Designing an antibody Fv against a bacterial ferredoxin

The target is a 2Fe-2S ferredoxin-type domain-containing protein from Gammaproteobacteria. The site combines a patch of strands with a short helical stretch and nearby loops. All structures and binding effects described here come from computational models, and none is an experimental result.

Target sequence: MPQLNCIDPREQAIEVTFNPGETILQATHRAGVDGILAECGGGCSCATCHVILDHTWDGTLVGPSTQELDMLSFAVDPTPHSRLACQVELSDKHDGLSLSVAKRQY

Starting Fv: VH: QVQLVQSGAEVKKPGSSVKVSCKASGGTFKNYYIHWVRQAPGQGLEWIGRILPLTGFTNYNQKFKGRATITADKSTSTAYMELSSLRSEDTAVYYCARDEFFSSSGFDYWGQGTLVTVSS VL: QIQLTQSPSSLSASVGDRVTITCSASSSIGYMYWYQQKPGKAPKAWIYYTSNLQSGVPSRFSGSGSGTDYTLTISSLQPEDFATYYCQQDYYTPPTFGGGTKVEIK

The two are predicted to dock like this:
Amino acid sequence: MPQLNCIDPREQAIEVTFNPGETILQATHRAGVDGILAECGGGCSCATCHVILDHTWDGTLVGPSTQELDMLSFAVDPTPHSRLACQVELSDKHDGLSLSVAKRQY
Amino acid sequence: QVQLVQSGAEVKKPGSSVKVSCKASGGTFKNYYIHWVRQAPGQGLEWIGRILPLTGFTNYNQKFKGRATITADKSTSTAYMELSSLRSEDTAVYYCARDEFFSSSGFDYWGQGTLVTVSS
Amino acid sequence: QIQLTQSPSSLSASVGDRVTITCSASSSIGYMYWYQQKPGKAPKAWIYYTSNLQSGVPSRFSGSGSGTDYTLTISSLQPEDFATYYCQQDYYTPPTFGGGTKVEIK
Repeated sequence: MPQLNCIDPREQAIEVTFNPGETILQATHRAGVDGILAECGGGCSCATCHVILDHTWDGTLVGPSTQELDMLSFAVDPTPHSRLACQVELSDKHDGLSLSVAKRQY
Repeated sequence: QVQLVQSGAEVKKPGSSVKVSCKASGGTFKNYYIHWVRQAPGQGLEWIGRILPLTGFTNYNQKFKGRATITADKSTSTAYMELSSLRSEDTAVYYCARDEFFSSSGFDYWGQGTLVTVSS
Repeated sequence: QIQLTQSPSSLSASVGDRVTITCSASSSIGYMYWYQQKPGKAPKAWIYYTSNLQSGVPSRFSGSGSGTDYTLTISSLQPEDFATYYCQQDYYTPPTFGGGTKVEIK
């Protein structure tokens, strides 16, 4: 089974299995990863599912849409590798992808 | 001040193994990839592999998969690279380098290098 | 994996010359890194994320490019700039290096 390597806001490492076709939000929510609030339920109308992705995976990812970029401007302390977990779809190429949950969502 | 200090030079026979250490200080060890890169005499840089100490996750250059083993000890802030079945073409300076994988700062600090000479 | 081709492999130049080094990627990538290495020394981080100078790098250095074509430029070569320069990508795993460009005194 493919897996994510998640680092929660308390710097705890969590391996999260995922099914190809899921978003990061769906996989991390199912695994109970702390700190991803997703107040809008994953509709890309809030910035409370903010994660930071390992930049060495950039070439395997579909970049953020204009809508995602607009929402990320409201996220706490966004970086060039910040994404909204609900907007990142996973495939077999992403086995081993590392990410950190943003320290604060508000 | 971030600093990476590597173990000393080694002379090895063909068919043996070498284990090079890389001790980190002056920063959080577990949040950085430790990469291993080698440079044969007069040649360019060749990536061997990496480890993220926080999770133990490793990647290897396919050329070295099966011969290279990269490990880390968080309690001593030390990464290790072991290369087995040594041959003369493995003679090189072996570097460790760090990389904060959540930022695009590249390999920002390098160890001083460890010369490994493989000769009969 | 991404092959990086540096050009030229070596060059001779005089103090004060403008020097341009190119790095071509086998497929489009998002950014490039550059390292300076002097004989007997470890490489030093020089330019990151295509155009940002590492701390302590003189302003006569610059980086630019996108897609497959990236450059490092020295606007007015100084004696301390004689070294080998390497490009490197980690946009795709595995990270790969260019073959290097040796800058020598004329």

Numbering runs sequentially along each chain, without an antibody numbering scheme, and binder residues are marked heavy or light. At the start, heavy CDR-H2 and CDR-H3 cover the target's strands around Ile7, while both chains meet its stretch from Asp54 to Gly59. Each step makes one substitution in the baseline, the best design so far.

The first step changes light tyrosine 91 to asparagine, and predicted binding is weaker. The tyrosine, in CDR-L3, rests against target Asp58 and Gly59 and shares a backbone hydrogen bond with Gly59. The asparagine cannot be placed reliably, so lost ring packing is only a plausible explanation.

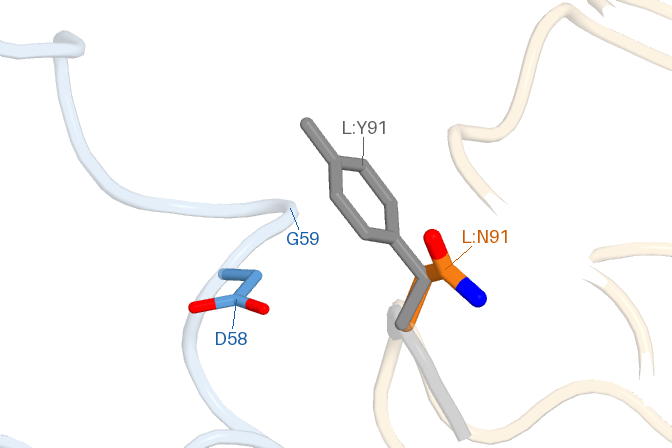
Light tyrosine 91 (gray) to asparagine (orange), with target Asp58 and Gly59 in blue. Each close-up shows one of several predicted models, with close polar atoms joined by dashes; only those that persist from model to model count as bonds in the text.

Changing heavy phenylalanine 101 to valine, in CDR-H3, makes the modelled interaction stronger. Valine gives up the ring's contacts with target Ile7 and Ser98 but keeps the packing on Asp54 and the backbone hydrogen bond with His55. The backbone of heavy Glu100 also gains a bond to that histidine, so a compact side chain may help the loop settle around it. Valine joins the baseline.

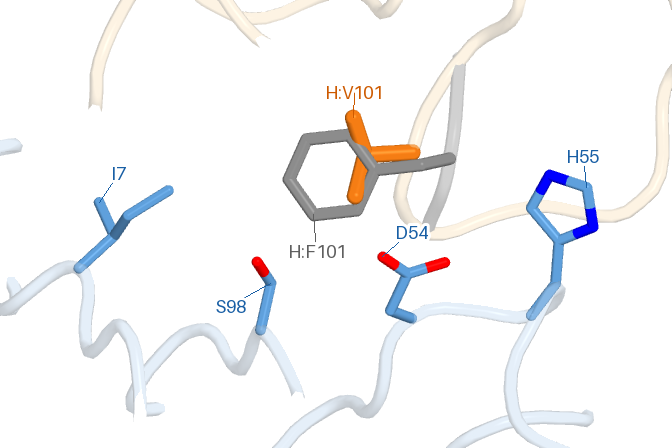
Heavy phenylalanine 101 to valine, with target Ile7, Asp54, His55 and Ser98.

Light threonine 93 to proline gives a poorer predicted binder. In the baseline, this CDR-L3 threonine only grazes target Thr56, and proline merely brushes Thr56, Trp57 and Thr60. Such faint contacts explain little, though proline's rigid backbone may suit the loop less well.

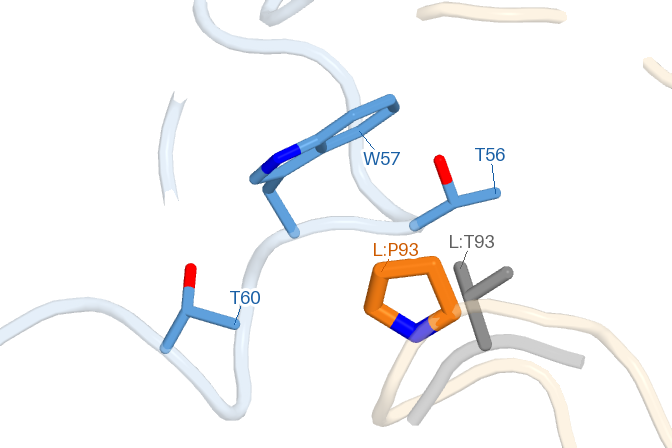
Light threonine 93 to proline, near target Thr56, Trp57 and Thr60.

With heavy phenylalanine 57 changed to threonine, the design is superior by the score and becomes the baseline. The CDR-H2 ring lies against target Trp57 and Gly96, whereas threonine just reaches Asn5. Meanwhile, target Thr56 gains packing from heavy Tyr33 and loses a hydrogen bond from heavy Arg50. Since direct contact shrinks, the benefit may come from how the neighbours sit once the ring is gone.

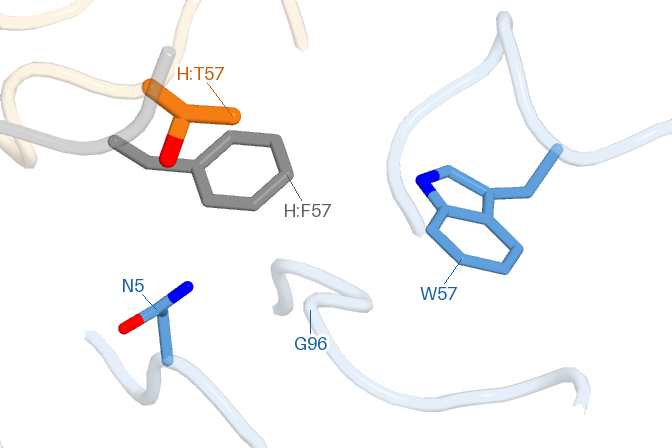
Heavy phenylalanine 57 to threonine, with target Asn5, Trp57 and Gly96.

Next comes light tyrosine 31 to arginine, in CDR-L1, and the modelled interaction gets weaker. Arginine keeps the hydrogen bond to the backbone of target His55 and replaces the tyrosine's packing and hydrogen bond at Asp58 with a salt bridge. The heavy chain gains hydrogen bonds, although its Tyr33 stops packing on target Thr56. The added polar contacts bring no net benefit, perhaps because they must compete with water.

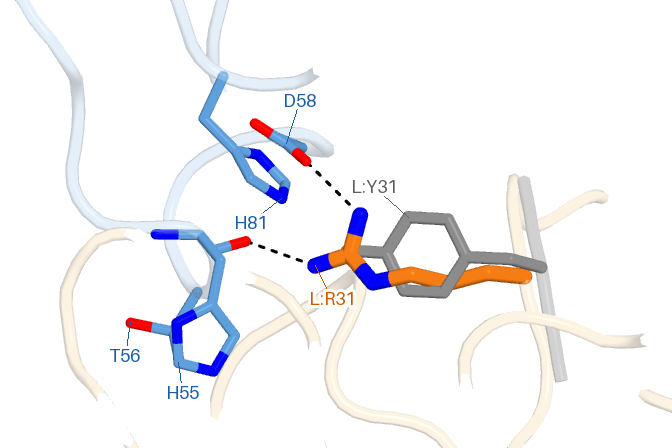
Light tyrosine 31 to arginine, with target His55, Thr56, Asp58 and His81.

When heavy phenylalanine 102 goes to glutamine, predicted binding is much weaker. This CDR-H3 ring nestles among target Ile7, Ile52, Leu53, Asp54, Leu99 and Ser100. Glutamine retains only Ser100, to which it forms a hydrogen bond, and heavy Glu100 loses its backbone bond to target His55. A flexible amide is probably a poor replacement for a broad ring on this largely hydrophobic patch.

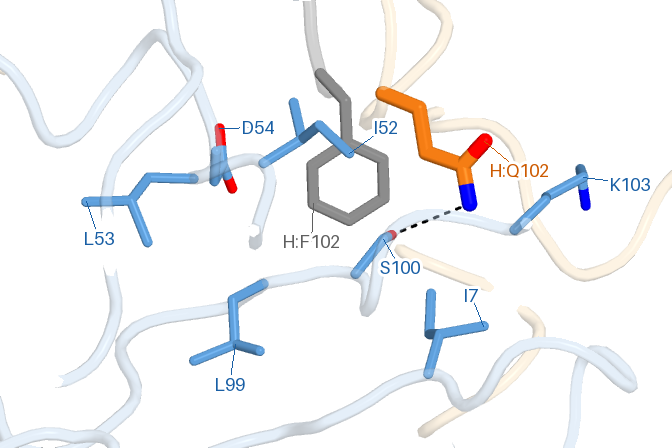
Heavy phenylalanine 102 to glutamine, among target Ile7, Ile52, Leu53, Asp54, Leu99 and Ser100.

Further along that loop, heavy serine 104 to aspartate yields a far poorer predicted binder. The serine hydrogen-bonds to target His81, while aspartate only skims Pro80 and His81. The likely cost is twofold: the bond disappears, and a negative charge arrives at an already acidic site without a good partner.

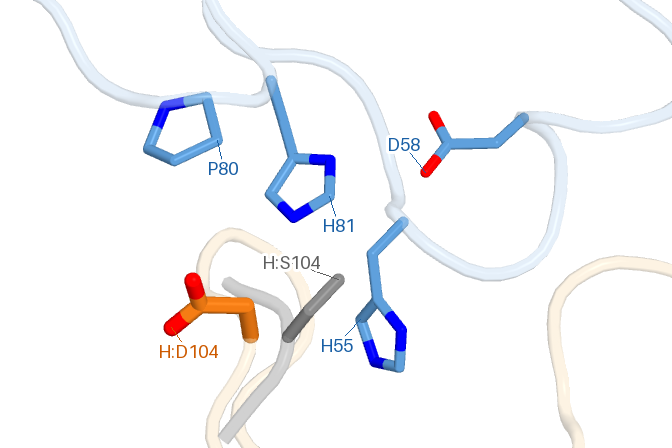
Heavy serine 104 to aspartate, with target His55, Asp58, Pro80 and His81.

Heavy leucine 54 to isoleucine leaves predicted binding about the same. Both CDR-H2 side chains touch target Ile7, with the other contact shifting from Ala13 to Glu11. Heavy Asn31 and Arg50 gain hydrogen bonds to no clear advantage. The two similar hydrophobic residues seem to do the same job, and leucine stays.

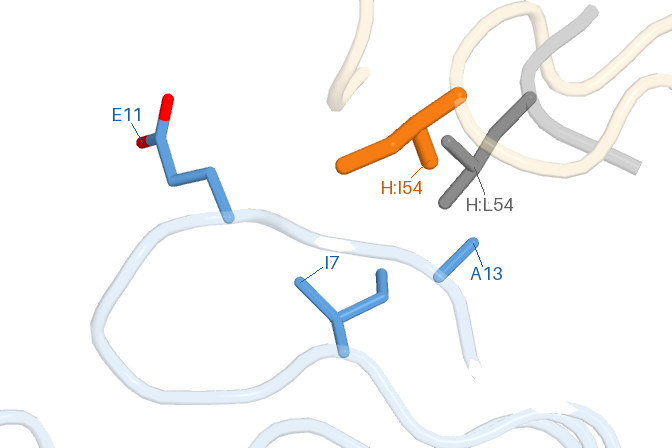
Heavy leucine 54 to isoleucine, beside target Ile7, Glu11 and Ala13.

Taking light tyrosine 91 to arginine makes the design far inferior by the score. The backbone bond with target Gly59 and the packing on Asp58 survive, but the packing on Gly59 goes. Light Tyr31 also loses its bond to the backbone of target His55 and its packing on Asp58. A flat ring may fit over the glycine in a way that a long, charged chain cannot.

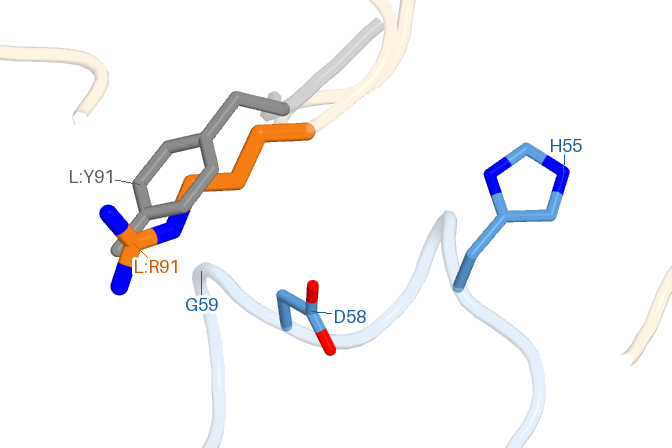
Light tyrosine 91 to arginine, with target His55, Asp58 and Gly59.

In CDR-H2, heavy leucine 52 to phenylalanine produces a better predicted binder. Leucine hardly reaches target Ser98, while the larger ring packs against it, apparently filling spare room. Heavy Lys30 also gains a salt bridge with target Glu11, which may contribute. The phenylalanine is carried forward.

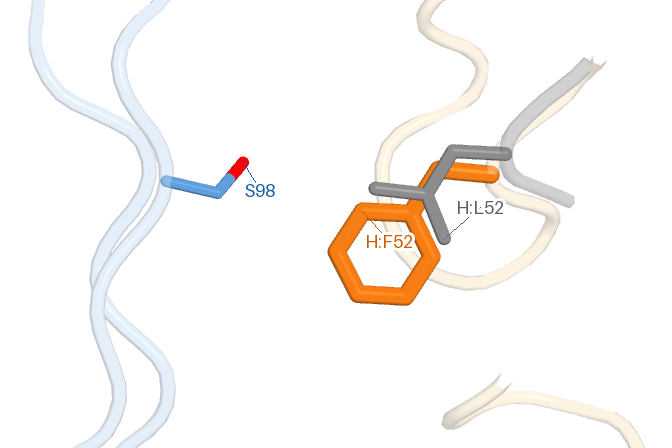
Heavy leucine 52 to phenylalanine, beside target Ser98.

After heavy asparagine 31 is changed to phenylalanine, the modelled interaction is essentially unchanged. This CDR-H1 position trades a hydrogen bond to target Glu11 for packing on Ile7 and Glu11, and heavy Phe52 now meets target Ile7 as well. The gains and the loss appear to cancel, so the baseline keeps asparagine.

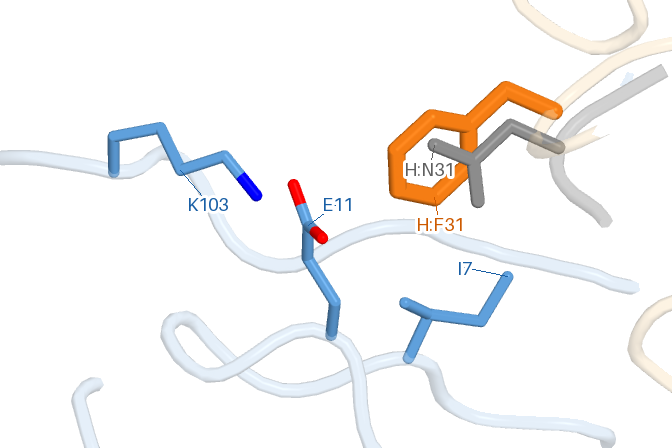
Heavy asparagine 31 to phenylalanine, with target Ile7, Glu11 and Lys103.

Heavy valine 101 to leucine makes predicted binding much weaker. The contacts do not explain this, because both residues pack on target Asp54 and make the same backbone bonds to His55. As valine also outdoes phenylalanine here, the position may favor a small side chain that branches close to the backbone.

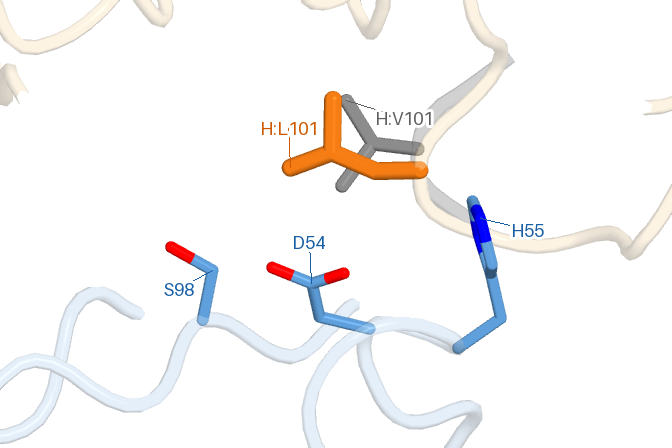
Heavy valine 101 to leucine, with target Asp54, His55 and Ser98.

The step from heavy lysine 30 to arginine, in CDR-H1, comes out about level by the score. Each residue lies against target Glu11 and forms a salt bridge with it, suggesting that either positive group will serve. Lysine remains in the baseline.

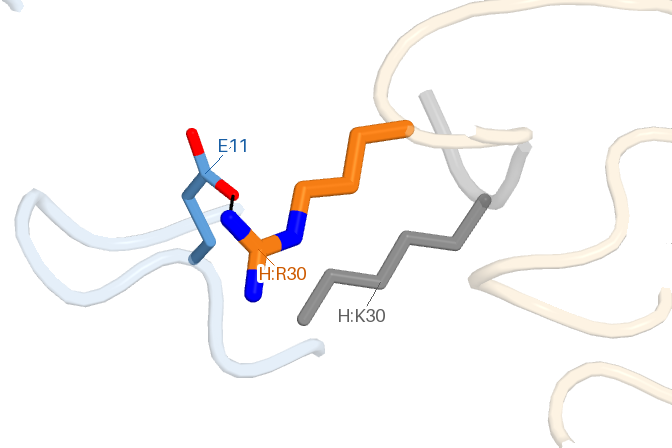
Heavy lysine 30 to arginine, beside target Glu11.

With light tyrosine 91 changed to lysine, the modelled interaction gets weaker. Lysine preserves the packing on target Asp58 and Gly59 and the backbone bond, so its own contacts offer no explanation. Elsewhere, heavy Tyr33 and Asp99 gain contacts, while light Tyr31 loses its bond to the backbone of target His55. Together with asparagine and arginine, the result suggests that the ring itself matters.

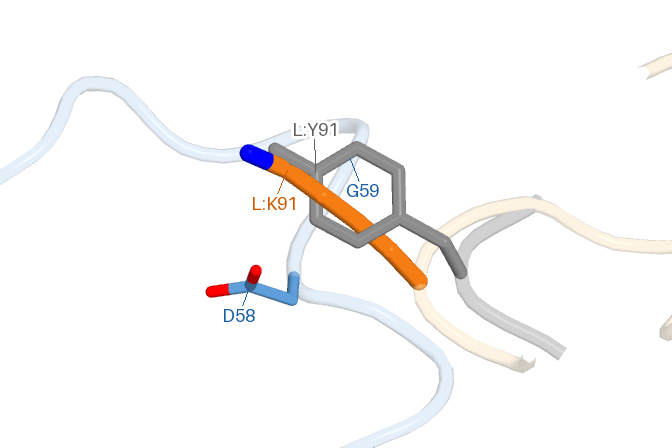
Light tyrosine 91 to lysine, with target Asp58 and Gly59.

Next door, light tyrosine 92 to histidine gives a comparable predicted binder. Both rings rest on target Gly59, so the smaller one seems sufficient for this contact. The baseline retains tyrosine.

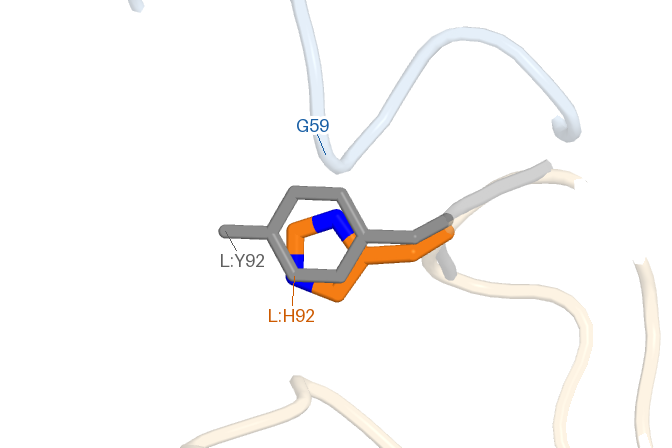
Light tyrosine 92 to histidine, beside target Gly59.

Changing light tyrosine 31 to isoleucine has little effect on predicted binding, and the substitution is not kept. Isoleucine loses the hydrogen bonds to target Asp58 and the His55 backbone and only grazes Asp58, while light Tyr49 gains packing on target Pro80. That new contact may compensate, or the lost bonds may be worth little, which cautions against blaming light Tyr31 for the results at light position 91.

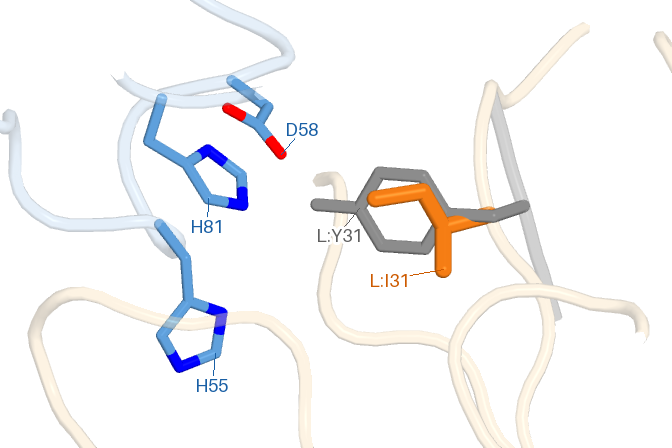
Light tyrosine 31 to isoleucine, with target His55, Asp58 and His81.

The best design overall carries three heavy-chain substitutions: phenylalanine 101 to valine, phenylalanine 57 to threonine and leucine 52 to phenylalanine. Its predicted binding is far stronger than that of the starting Fv, and its interface is modelled with confidence.

Final Fv: VH: QVQLVQSGAEVKKPGSSVKVSCKASGGTFKNYYIHWVRQAPGQGLEWIGRIFPLTGTTNYNQKFKGRATITADKSTSTAYMELSSLRSEDTAVYYCARDEVFSSSGFDYWGQGTLVTVSS VL: QIQLTQSPSSLSASVGDRVTITCSASSSIGYMYWYQQKPGKAPKAWIYYTSNLQSGVPSRFSGSGSGTDYTLTISSLQPEDFATYYCQQDYYTPPTFGGGTKVEIK

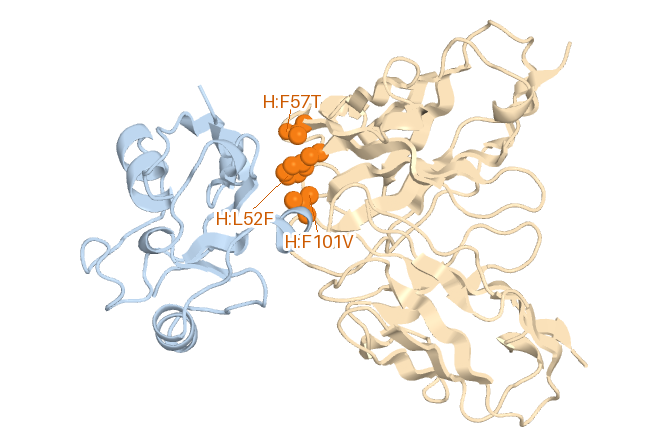
The final complex, with the target in pale blue, the binder in pale orange and the substituted side chains as orange spheres.

Against this target, the predictions favor an interface built around heavy CDR-H3. They prefer a large hydrophobic ring at heavy 102 for the patch around target Ile7, Ile52 and Leu99, a compact valine at heavy 101 where the loop's backbone meets target His55, and a small, neutral hydrogen-bonding residue at heavy 104 for target His81. In CDR-H2, bulk is favored at heavy 52, against target Ser98, while heavy 57 does better with threonine than with phenylalanine. Light 91 does best with tyrosine over target Asp58 and Gly59.

Heavy 30, 31 and 54 and light 92 tolerate the alternatives tried, and light 31 accepts isoleucine. The predictions argue against a polar amide at heavy 102, a larger residue at heavy 101, a negative charge at heavy 104, asparagine at light 91 and proline at light 93. They also disfavor positive charges at light 31 and 91, even with target Asp58 close by.